Questions and answers on a nanobody for a MarR family regulator

What stands out at this target site is a phenylalanine on a strand, an oily aromatic ring with several lysines in the surrounding surface. The target is a MarR family transcriptional regulator from a Paracoccaceae bacterium, and the sequence shown may be only one domain of it. The binder is a nanobody, a single antibody domain that reaches its target mostly through three loops, CDR1 to CDR3. All structures and outcomes here are computed; none has been measured.

The target sequence: MTEYNLSNFLPYQVSALAGKLSRELEKRYNLDHHLTVPEWRVLFHLSQSGIIKMNKLLIKVDLHKSRVSRACKRLENSGLINRENNPADKRETFLSLTGEGKKLMSELKPIAVQYNEKLIQLLGSEGPAFTKGLKVLLESEEP
The starting nanobody: EVQLVESGGGLVQAGGSLRLSCVASGIILEDHTIAWYRQPPGNERDWVATILESLTAYADSVKGRFTVSRDNAKNTLYLQMNSLEPEDTATYYCWDYDDDIWGQGTLVTVSS

This is the structural model for those sequences.
């Protein structure tokens, strides 16, 4: 007997949880900074990569490409990221953090770490199993 | 299968130099965004340097002392570390941003 129920359906549960966590994190970093989710994700990726091609960033950020592209534009206009064209191939652009972007991320990283620590604390003894389960699904080639 | 293997770590006195290597298999390093990270004892992993095609970037704490380079024929990434300080003590990793693959790390200890 197969019982189909959205509350017991992993793809729905994970999507709903991701939305809930993202909104809560957004509240925390927006107390002083006024960033949209796409802007925060762009900054986060650049802080980790140092330099990245625009087309790779669009793939890596799990949002619609148009939202990511607009976020990059707003961040560039705000002086938080650099955009450089490849002189040998003008279709390629490279992105990196400015000095101001690096300073902002040094303020945002503690907020993100603190929220992650809260989630680990909420999970308590279930935390290791939950994290292991997430890793299994994320590392599967075609889940 | 993509694999990254770091080597070249060890014990060195302050002011000394060391060159780390990261040998890749399963990818062509030149086509990927590859970074060096380090994890000081009891701390989080920190970004050190990135190479992408001919472009390089460095963390402020290492700029002028560390140089990232790539040997395309050997499919190997290097991190040349000069003027080492005790604060540079860490396990050093290479990271393929494109595939989200980490190497196993190589320990660098800088004695005073």
């Amino acid at each position: 007997m197969t019982e189909y129920n959205l509350s017991n359906f992993l793809p729905y549960q994970v999507s709903a949880l991701a939305g809930k966590l993202s909104r809560e994190l957004e509240k925390r970093y927006n107390l002083d900074h006024h960033l949209t989710v796409p802007e925060w994700r762009v900054l986060f990726h650049l802080s980790q990569s140092g330099i990245i091609k625009m087309n790779k960033l669009l793939i890596k950020v799990d949002l619609h490409k148009s939202r990511v592209s607009r976020a990059c534009k707003r961040l560039e206009n705000s002086g938080l990221i650099n955009r450089e064209n490849n002189p040998a191939d003008k279709r390629e652009t490279f992105l990196s953090l400015t000095g101001e972007g690096k300073k902002l991320m040094s303020e945002l990283k503690p907020i993100a770490v603190q929220y992650n620590e809260k989630l680990i604390q909420l999970l308590g003894s279930e935390g290791p199993a939950f994290t292991k389960g997430l890793k299994v699904l994320l590392e599967s080639e075609e889940p | 299968e993509v694999q990254l293997v770091e080597s070249g770590g060890g014990l060195v006195q302050a002011g000394g130099s060391l060159r780390l290597s990261c040998v890749a298999s399963g990818i062509i390093l030149e086509d990927h965004t590859i970074a060096w990270y380090r994890q000081p004892p009891g701390n989080e992993r920190d970004w050190v340097a990135t190479i992408l095609e001919s472009l390089t970037a460095y963390a402020d704490s290492v700029k002028g002392r560390f140089t990232v380079s790539r040997d395309n024929a050997k499919n190997t990434l290097y991190l040349q570390m000069n003027s080492l300080e005790p604060e540079d003590t860490a396990t050093y990793y290479c990271w393929d941003y494109d595939d989200d693959i980490w190497g196993q790390g190589t320990l660098v200890t800088v004695s005073s």

Numbers run sequentially along each chain, so the nanobody's do not follow the usual antibody schemes. The phenylalanine is the target's Phe94. Near it lies a loop, Gly50 to Lys53, whose backbone offers hydrogen-bonding groups, and the positive charges include Lys53, Lys56, Lys60 and Lys102. In the starting model, the binder's CDR2 covers the loop and Phe94: Leu52, Glu53 and Leu55 all pack on that ring, and Thr50 hydrogen-bonds to the backbone of the target's Ser49. From CDR3, Tyr97 reaches His45 and Asp98 pairs with Lys56. Each round below changes the best design so far, and each question can be guessed at before reading on.

What happens when two mutations arrive together, Thr33 to Ser in CDR1 and Glu53 to Ala in CDR2? The pair is a better predicted binder and becomes the best design so far. Thr33 had only slight contact with the target, whereas Ser33 hydrogen-bonds to Ser49 and to the backbone of Ile51. Glu53 had packed on Lys53 and Phe94 and formed a salt bridge with Lys53, but it also sat near the target's Glu92, a like charge. Ala53 keeps only the packing on Phe94. Relief from that repulsion may help, but the round cannot divide the credit between the two mutations.

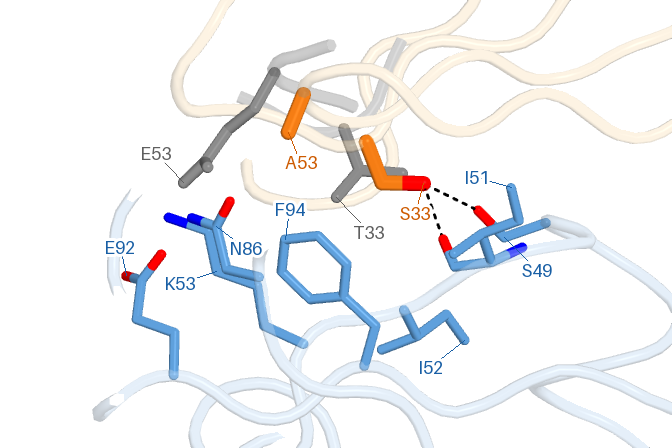
Close-up of Thr33 to Ser and Glu53 to Ala, old side chains gray, new ones orange, and target residues blue, including Ser49, Ile51, Lys53, Glu92 and Phe94. In every panel, a dashed line is a polar contact in that particular model; the description keeps to bonds found in a majority of the models.

How does CDR2 respond to a large aromatic ring, with Ala57 to Phe? Computed binding goes down, and the best design so far stays as it was. Ala57 packs on the target's Ile51; Phe57 does too, and adds Ser96, while the neighboring Leu55 picks up Ile51. The model shows contacts gained and none lost, so the contacts do not explain the drop.

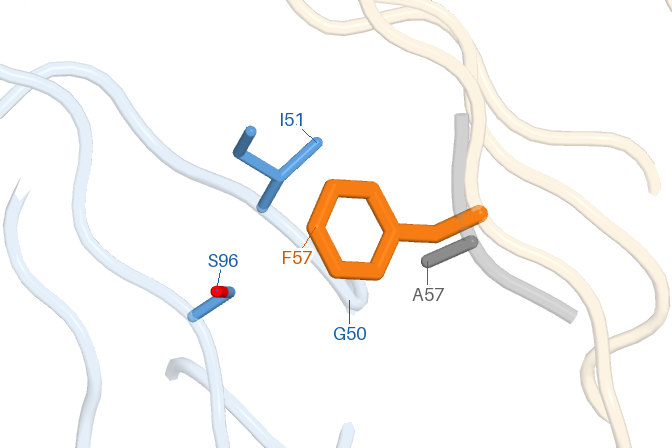
Close-up of Ala57 to Phe, with the target's Gly50, Ile51 and Ser96.

And if the same alanine takes a greasy, non-aromatic side chain while its neighbor loses a hydroxyl, Ala57 to Leu with Tyr58 to Phe? The calculation strongly disfavors the pair, and it is not carried forward. Before the change, Ala57 packs on Ile51 and Tyr58 lightly touches Lys102. Afterward the model cannot place the binder reliably, so there are no new contacts to interpret, and neither mutation can be singled out.

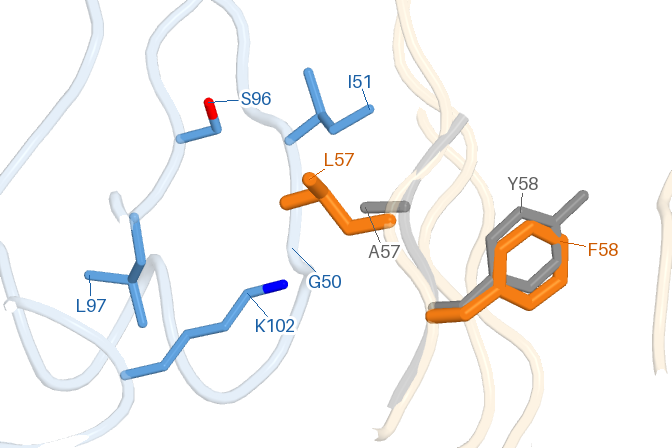
Close-up of Ala57 to Leu and Tyr58 to Phe, laid onto the earlier design's pose, with the target's Ile51, Ser96 and Lys102 among the residues drawn.

Does the shape of an oily side chain matter near Phe94, when Leu55 in CDR2 goes to Ile? Predicted binding is about the same, so Leu55 stays. Leucine packs on Phe94; isoleucine packs there and also on Ile51, Glu84 and Pro87. The two side chains are similar in size and equally nonpolar, which probably accounts for the small difference, though the wider contact brings no computed gain.

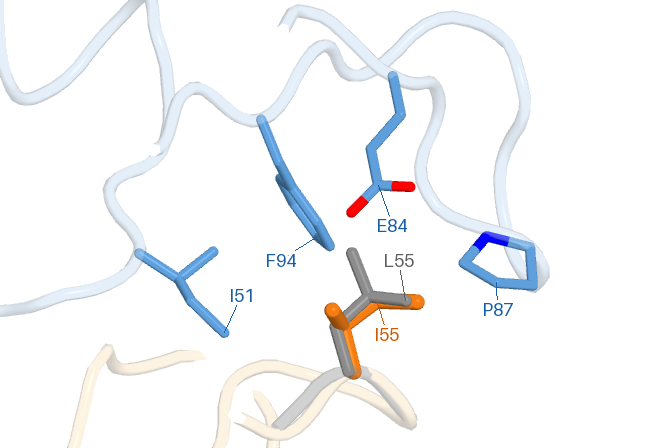
Close-up of Leu55 to Ile, with the target's Ile51, Glu84, Pro87 and Phe94.

Asp31, in CDR1, faces the target's Lys53. What if it goes to Tyr, giving up its negative charge? The calculation sees essentially no change, and the mutation is not adopted. Asp31 makes its hydrogen bond to Lys53 through its backbone, not its side chain, and Tyr31 keeps that bond. This likely explains the tolerance. Asp98 also gains a salt bridge with Lys53, without a visible benefit.

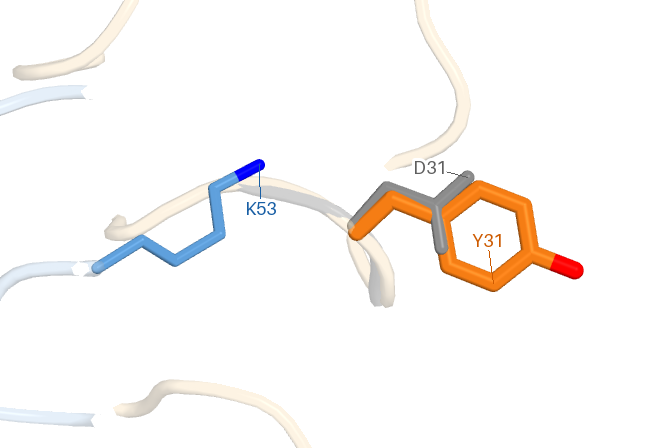
Close-up of Asp31 to Tyr, with the target's Lys53.

What does a small acid do at position 57, with Ala57 to Asp? This mutation is favored by the calculation, and the design carrying it becomes the best so far. Alanine had packed on Ile51. Aspartate keeps that packing and adds a salt bridge with the target's Lys102. Because this is a single change, the gain belongs to it, and the likely reason is the pairing of opposite charges.

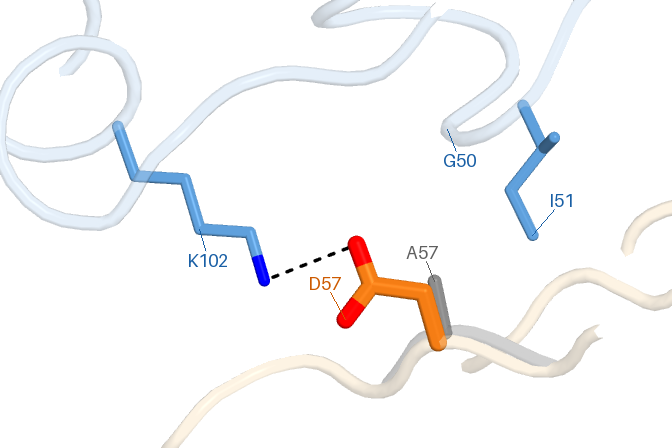
Close-up of Ala57 to Asp, with the target's Gly50, Ile51 and Lys102.

Could a long, positively charged side chain replace the oily one at position 55, Leu55 to Arg? In this background it is a far poorer predicted binder, and Leu55 is kept. Leucine packs on Phe94 here. With arginine the model finds no dependable placement for the binder, so its contacts cannot say what went wrong.

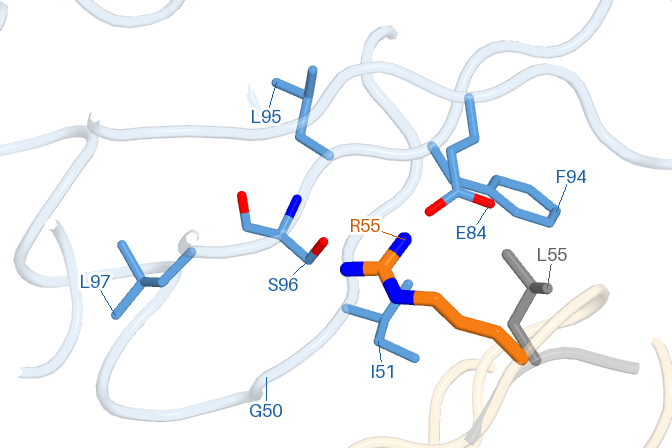
Close-up of Leu55 to Arg, laid onto the earlier design's pose, with the target's Ile51, Glu84 and Phe94 among the residues drawn.

Tyr97 in CDR3 sits among lysines. Would an acid do better there, Tyr97 to Glu? Computed binding goes down by a large margin, and the best design so far is unchanged. Tyrosine hydrogen-bonds to His45, packs on His45, Ser49, Ile52, Lys56 and Lys60, and makes a backbone hydrogen bond to Lys60. Glutamate keeps only the packing on Ile52 and Lys60. Trp47 gains contacts with Gln48 and Ser49, but these do not make up for the change. The loss of a broad aromatic side chain is a plausible reason.

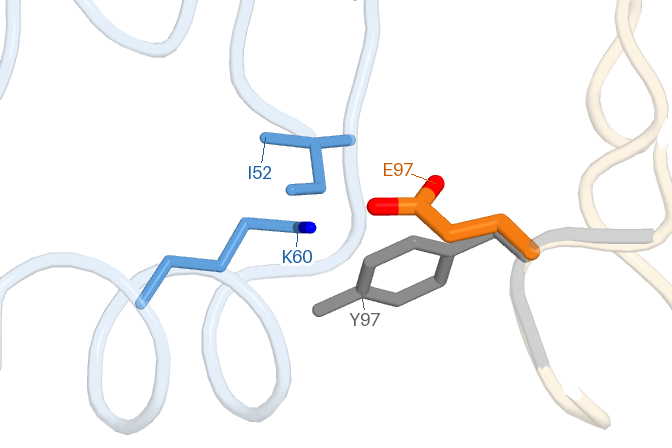
Close-up of Tyr97 to Glu, the old binder laid onto the new pose, with the target's Ile52 and Lys60.

What about the opposite charge at that position, Tyr97 to Lys? This too is strongly disfavored by the calculation, and tyrosine remains. All the tyrosine contacts just described are at stake, and the model offers no trustworthy pose to replace them. Lysine lacks the aromatic ring and would bring positive charge toward Lys56 and Lys60, so repulsion may add to the problem.

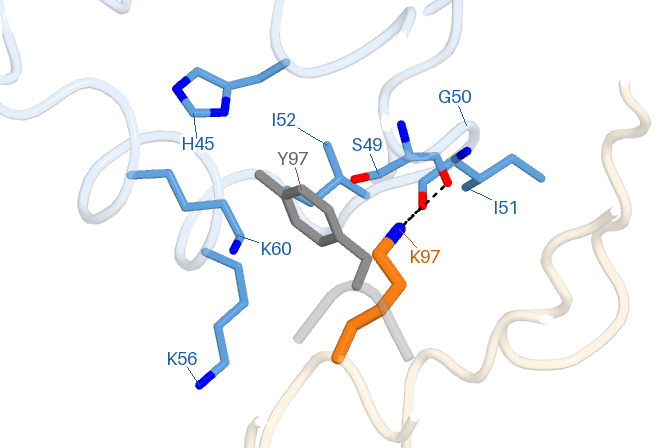
Close-up of Tyr97 to Lys, with the target's His45, Ile52, Lys56 and Lys60 among the residues drawn.

Does removing a charge matter at Asp99 in CDR3, when it goes to Asn? Predicted binding barely moves, and the best design so far keeps its aspartate. Asp99 makes no steady contact with the target, and Asn99 only grazes Lys60. A side chain with so little to do at the interface probably has little to lose.

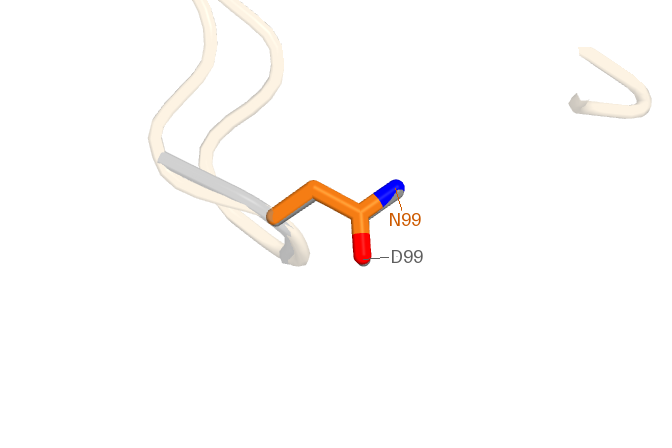
Close-up of Asp99 to Asn, with no target residue close enough to be drawn.

Ala53 packs on Phe94. Would a larger oily side chain do more there, Ala53 to Ile? The result is a much poorer predicted binder, and Ala53 stays. The model cannot settle on a pose for the isoleucine version, so there are no contacts with which to explain the fall, even though an oily residue beside Phe94 sounds reasonable on paper.

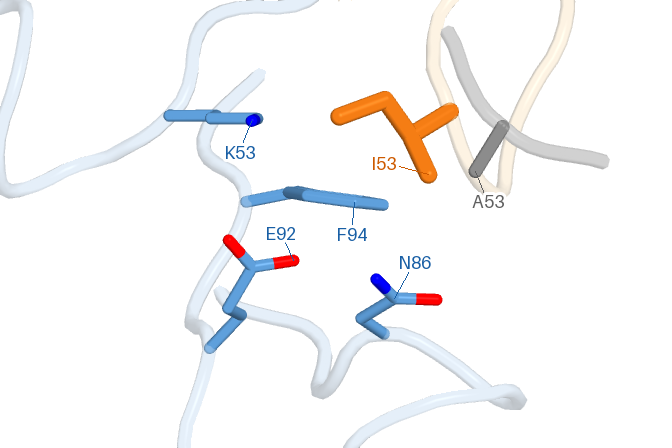
Close-up of Ala53 to Ile, laid onto the earlier design's pose, with the target's Lys53, Asn86, Glu92 and Phe94.

What if Asp98 in CDR3, which rests against Lys56, becomes oily, Asp98 to Ile? The calculation marks it down heavily, and the mutation is dropped. Both residues pack on Lys56 and make a backbone hydrogen bond to Lys60, so the direct contacts look alike. What disappears is the negative charge beside a lysine, a likely cause. The backbone bond from Asp31 to Lys53 and Tyr97's packing on Lys56 are lost as well.

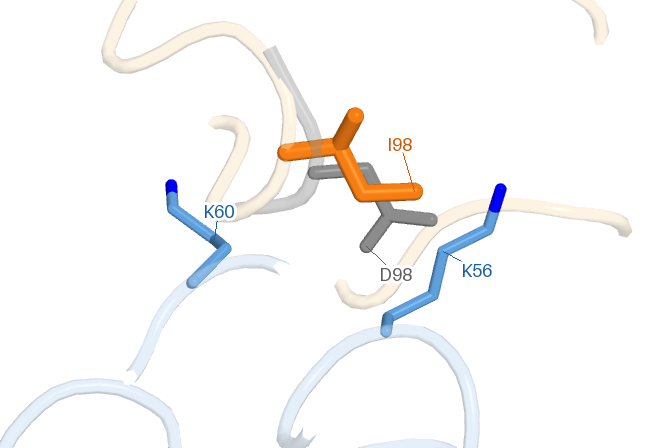
Close-up of Asp98 to Ile, with the target's Lys56 and Lys60.

Trp95, also in CDR3, packs on Gln48 and Ser49. What follows from cutting it down, Trp95 to Ser? Modelled binding improves, and this becomes the best design so far. Ser95 has no steady contact with the target. Instead, the binder's Trp47 now packs on Gln48, Ser49 and Lys102. The smaller side chain may leave room for that, although some contacts from Ser33 and Thr50 are lost.

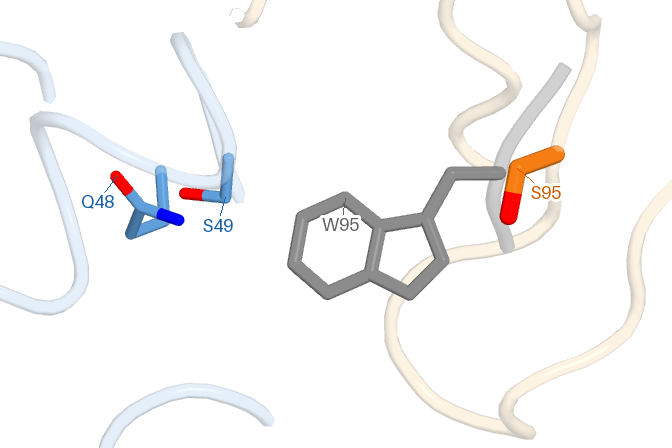
Close-up of Trp95 to Ser, with the target's Gln48 and Ser49.

Two CDR2 positions change at once: Thr50 to Ile and Asp57 to Tyr. How does that fare? The pair is far worse by prediction, and neither mutation is kept. Thr50 hydrogen-bonds to the backbone of Ser49 and packs on Ile51; Asp57 hydrogen-bonds to the backbone of Ile51, packs on it, and pairs with Lys102. The new version has no reliable pose. Isoleucine cannot make a side-chain hydrogen bond and tyrosine lacks aspartate's charge, so both losses may matter, in unknown shares.

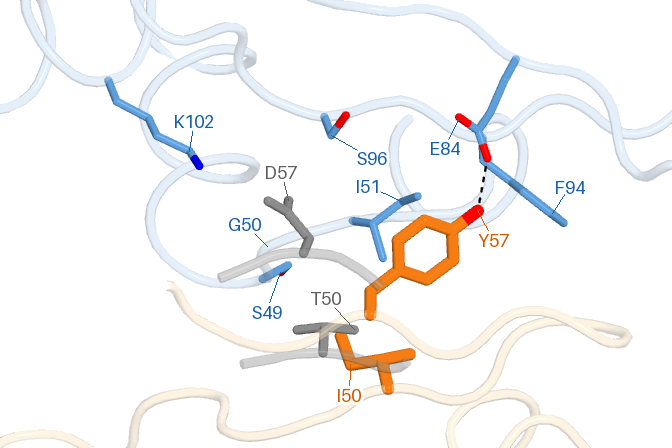
Close-up of Thr50 to Ile and Asp57 to Tyr, with the target's Ser49, Ile51 and Lys102 among the residues drawn.

What if an acid is added at one position and removed at another, Thr50 to Asp with Asp98 to Gly? Computed binding drops sharply, and the best design so far stands. Asp50 hydrogen-bonds to the backbone of Ile51 rather than Ser49, and packs on Gly50 and Ile51. Gly98 has only faint contact with Lys56 and Lys60, where Asp98 had packed on Lys56. Asp99 forms a salt bridge with Lys56, yet the design still suffers. Losing the acid at 98 may contribute, but the pair does not isolate it.

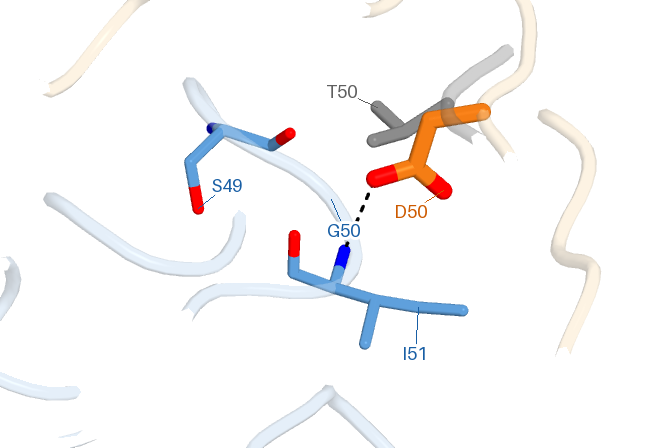
Close-up of Thr50 to Asp, with the target's Ser49, Gly50 and Ile51.

Leu55 to Arg returns, now in a binder that carries Ser95. Is the answer the same? This time the prediction is roughly level with the best design so far, which keeps Leu55. Leucine packs on Ile51 and Phe94; arginine packs on both, plus Glu84 and Pro87, and forms a salt bridge with Glu84. Tyr97, however, loses its hydrogen bond to His45, which may offset the attraction between opposite charges.

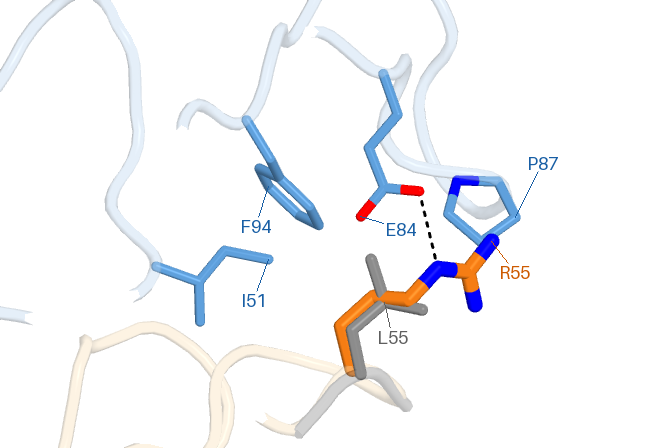
Close-up of Leu55 to Arg, with the target's Ile51, Glu84, Pro87 and Phe94.

The overall best is therefore the design with Ser33, Ala53, Asp57 and Ser95, predicted to be a far better binder than the start.

The best design: EVQLVESGGGLVQAGGSLRLSCVASGIILEDHSIAWYRQPPGNERDWVATILASLTDYADSVKGRFTVSRDNAKNTLYLQMNSLEPEDTATYYCSDYDDDIWGQGTLVTVSS

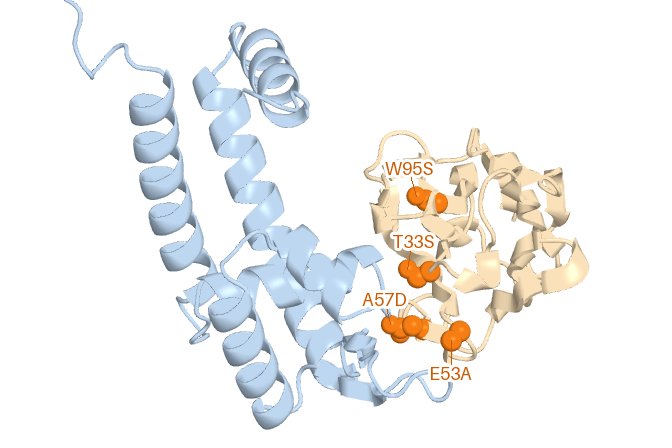
The whole complex, target pale blue and binder pale orange, with the side chains that differ from the start as orange spheres.

What does this target want from a binder, as far as the predictions go? They favor a tyrosine at 97, since both charged replacements fall far behind. They favor acids facing the lysines: aspartate at 57 near Lys102, and aspartate at 98 near Lys56, where isoleucine alone does badly. Oily or aromatic replacements at 57 do poorly, though only phenylalanine was tried by itself. Alanine at 53 suits the spot by Phe94 better than isoleucine; its advantage over glutamate is less certain, because it came together with Ser33. Threonine at 50 looks worth keeping for its hydrogen bond to the loop backbone, but it was changed only in pairs. Serine is preferred to tryptophan at 95. Position 55 accepts leucine or isoleucine, and arginine only in the background with Ser95, a reminder that a mutation's predicted effect can depend on the design around it. Positions 31 and 99 tolerate the single changes tried. Above all, the predictions advise against giving up the tyrosine at 97 or the negative charge at 98, and against assuming that more contacts mean better binding.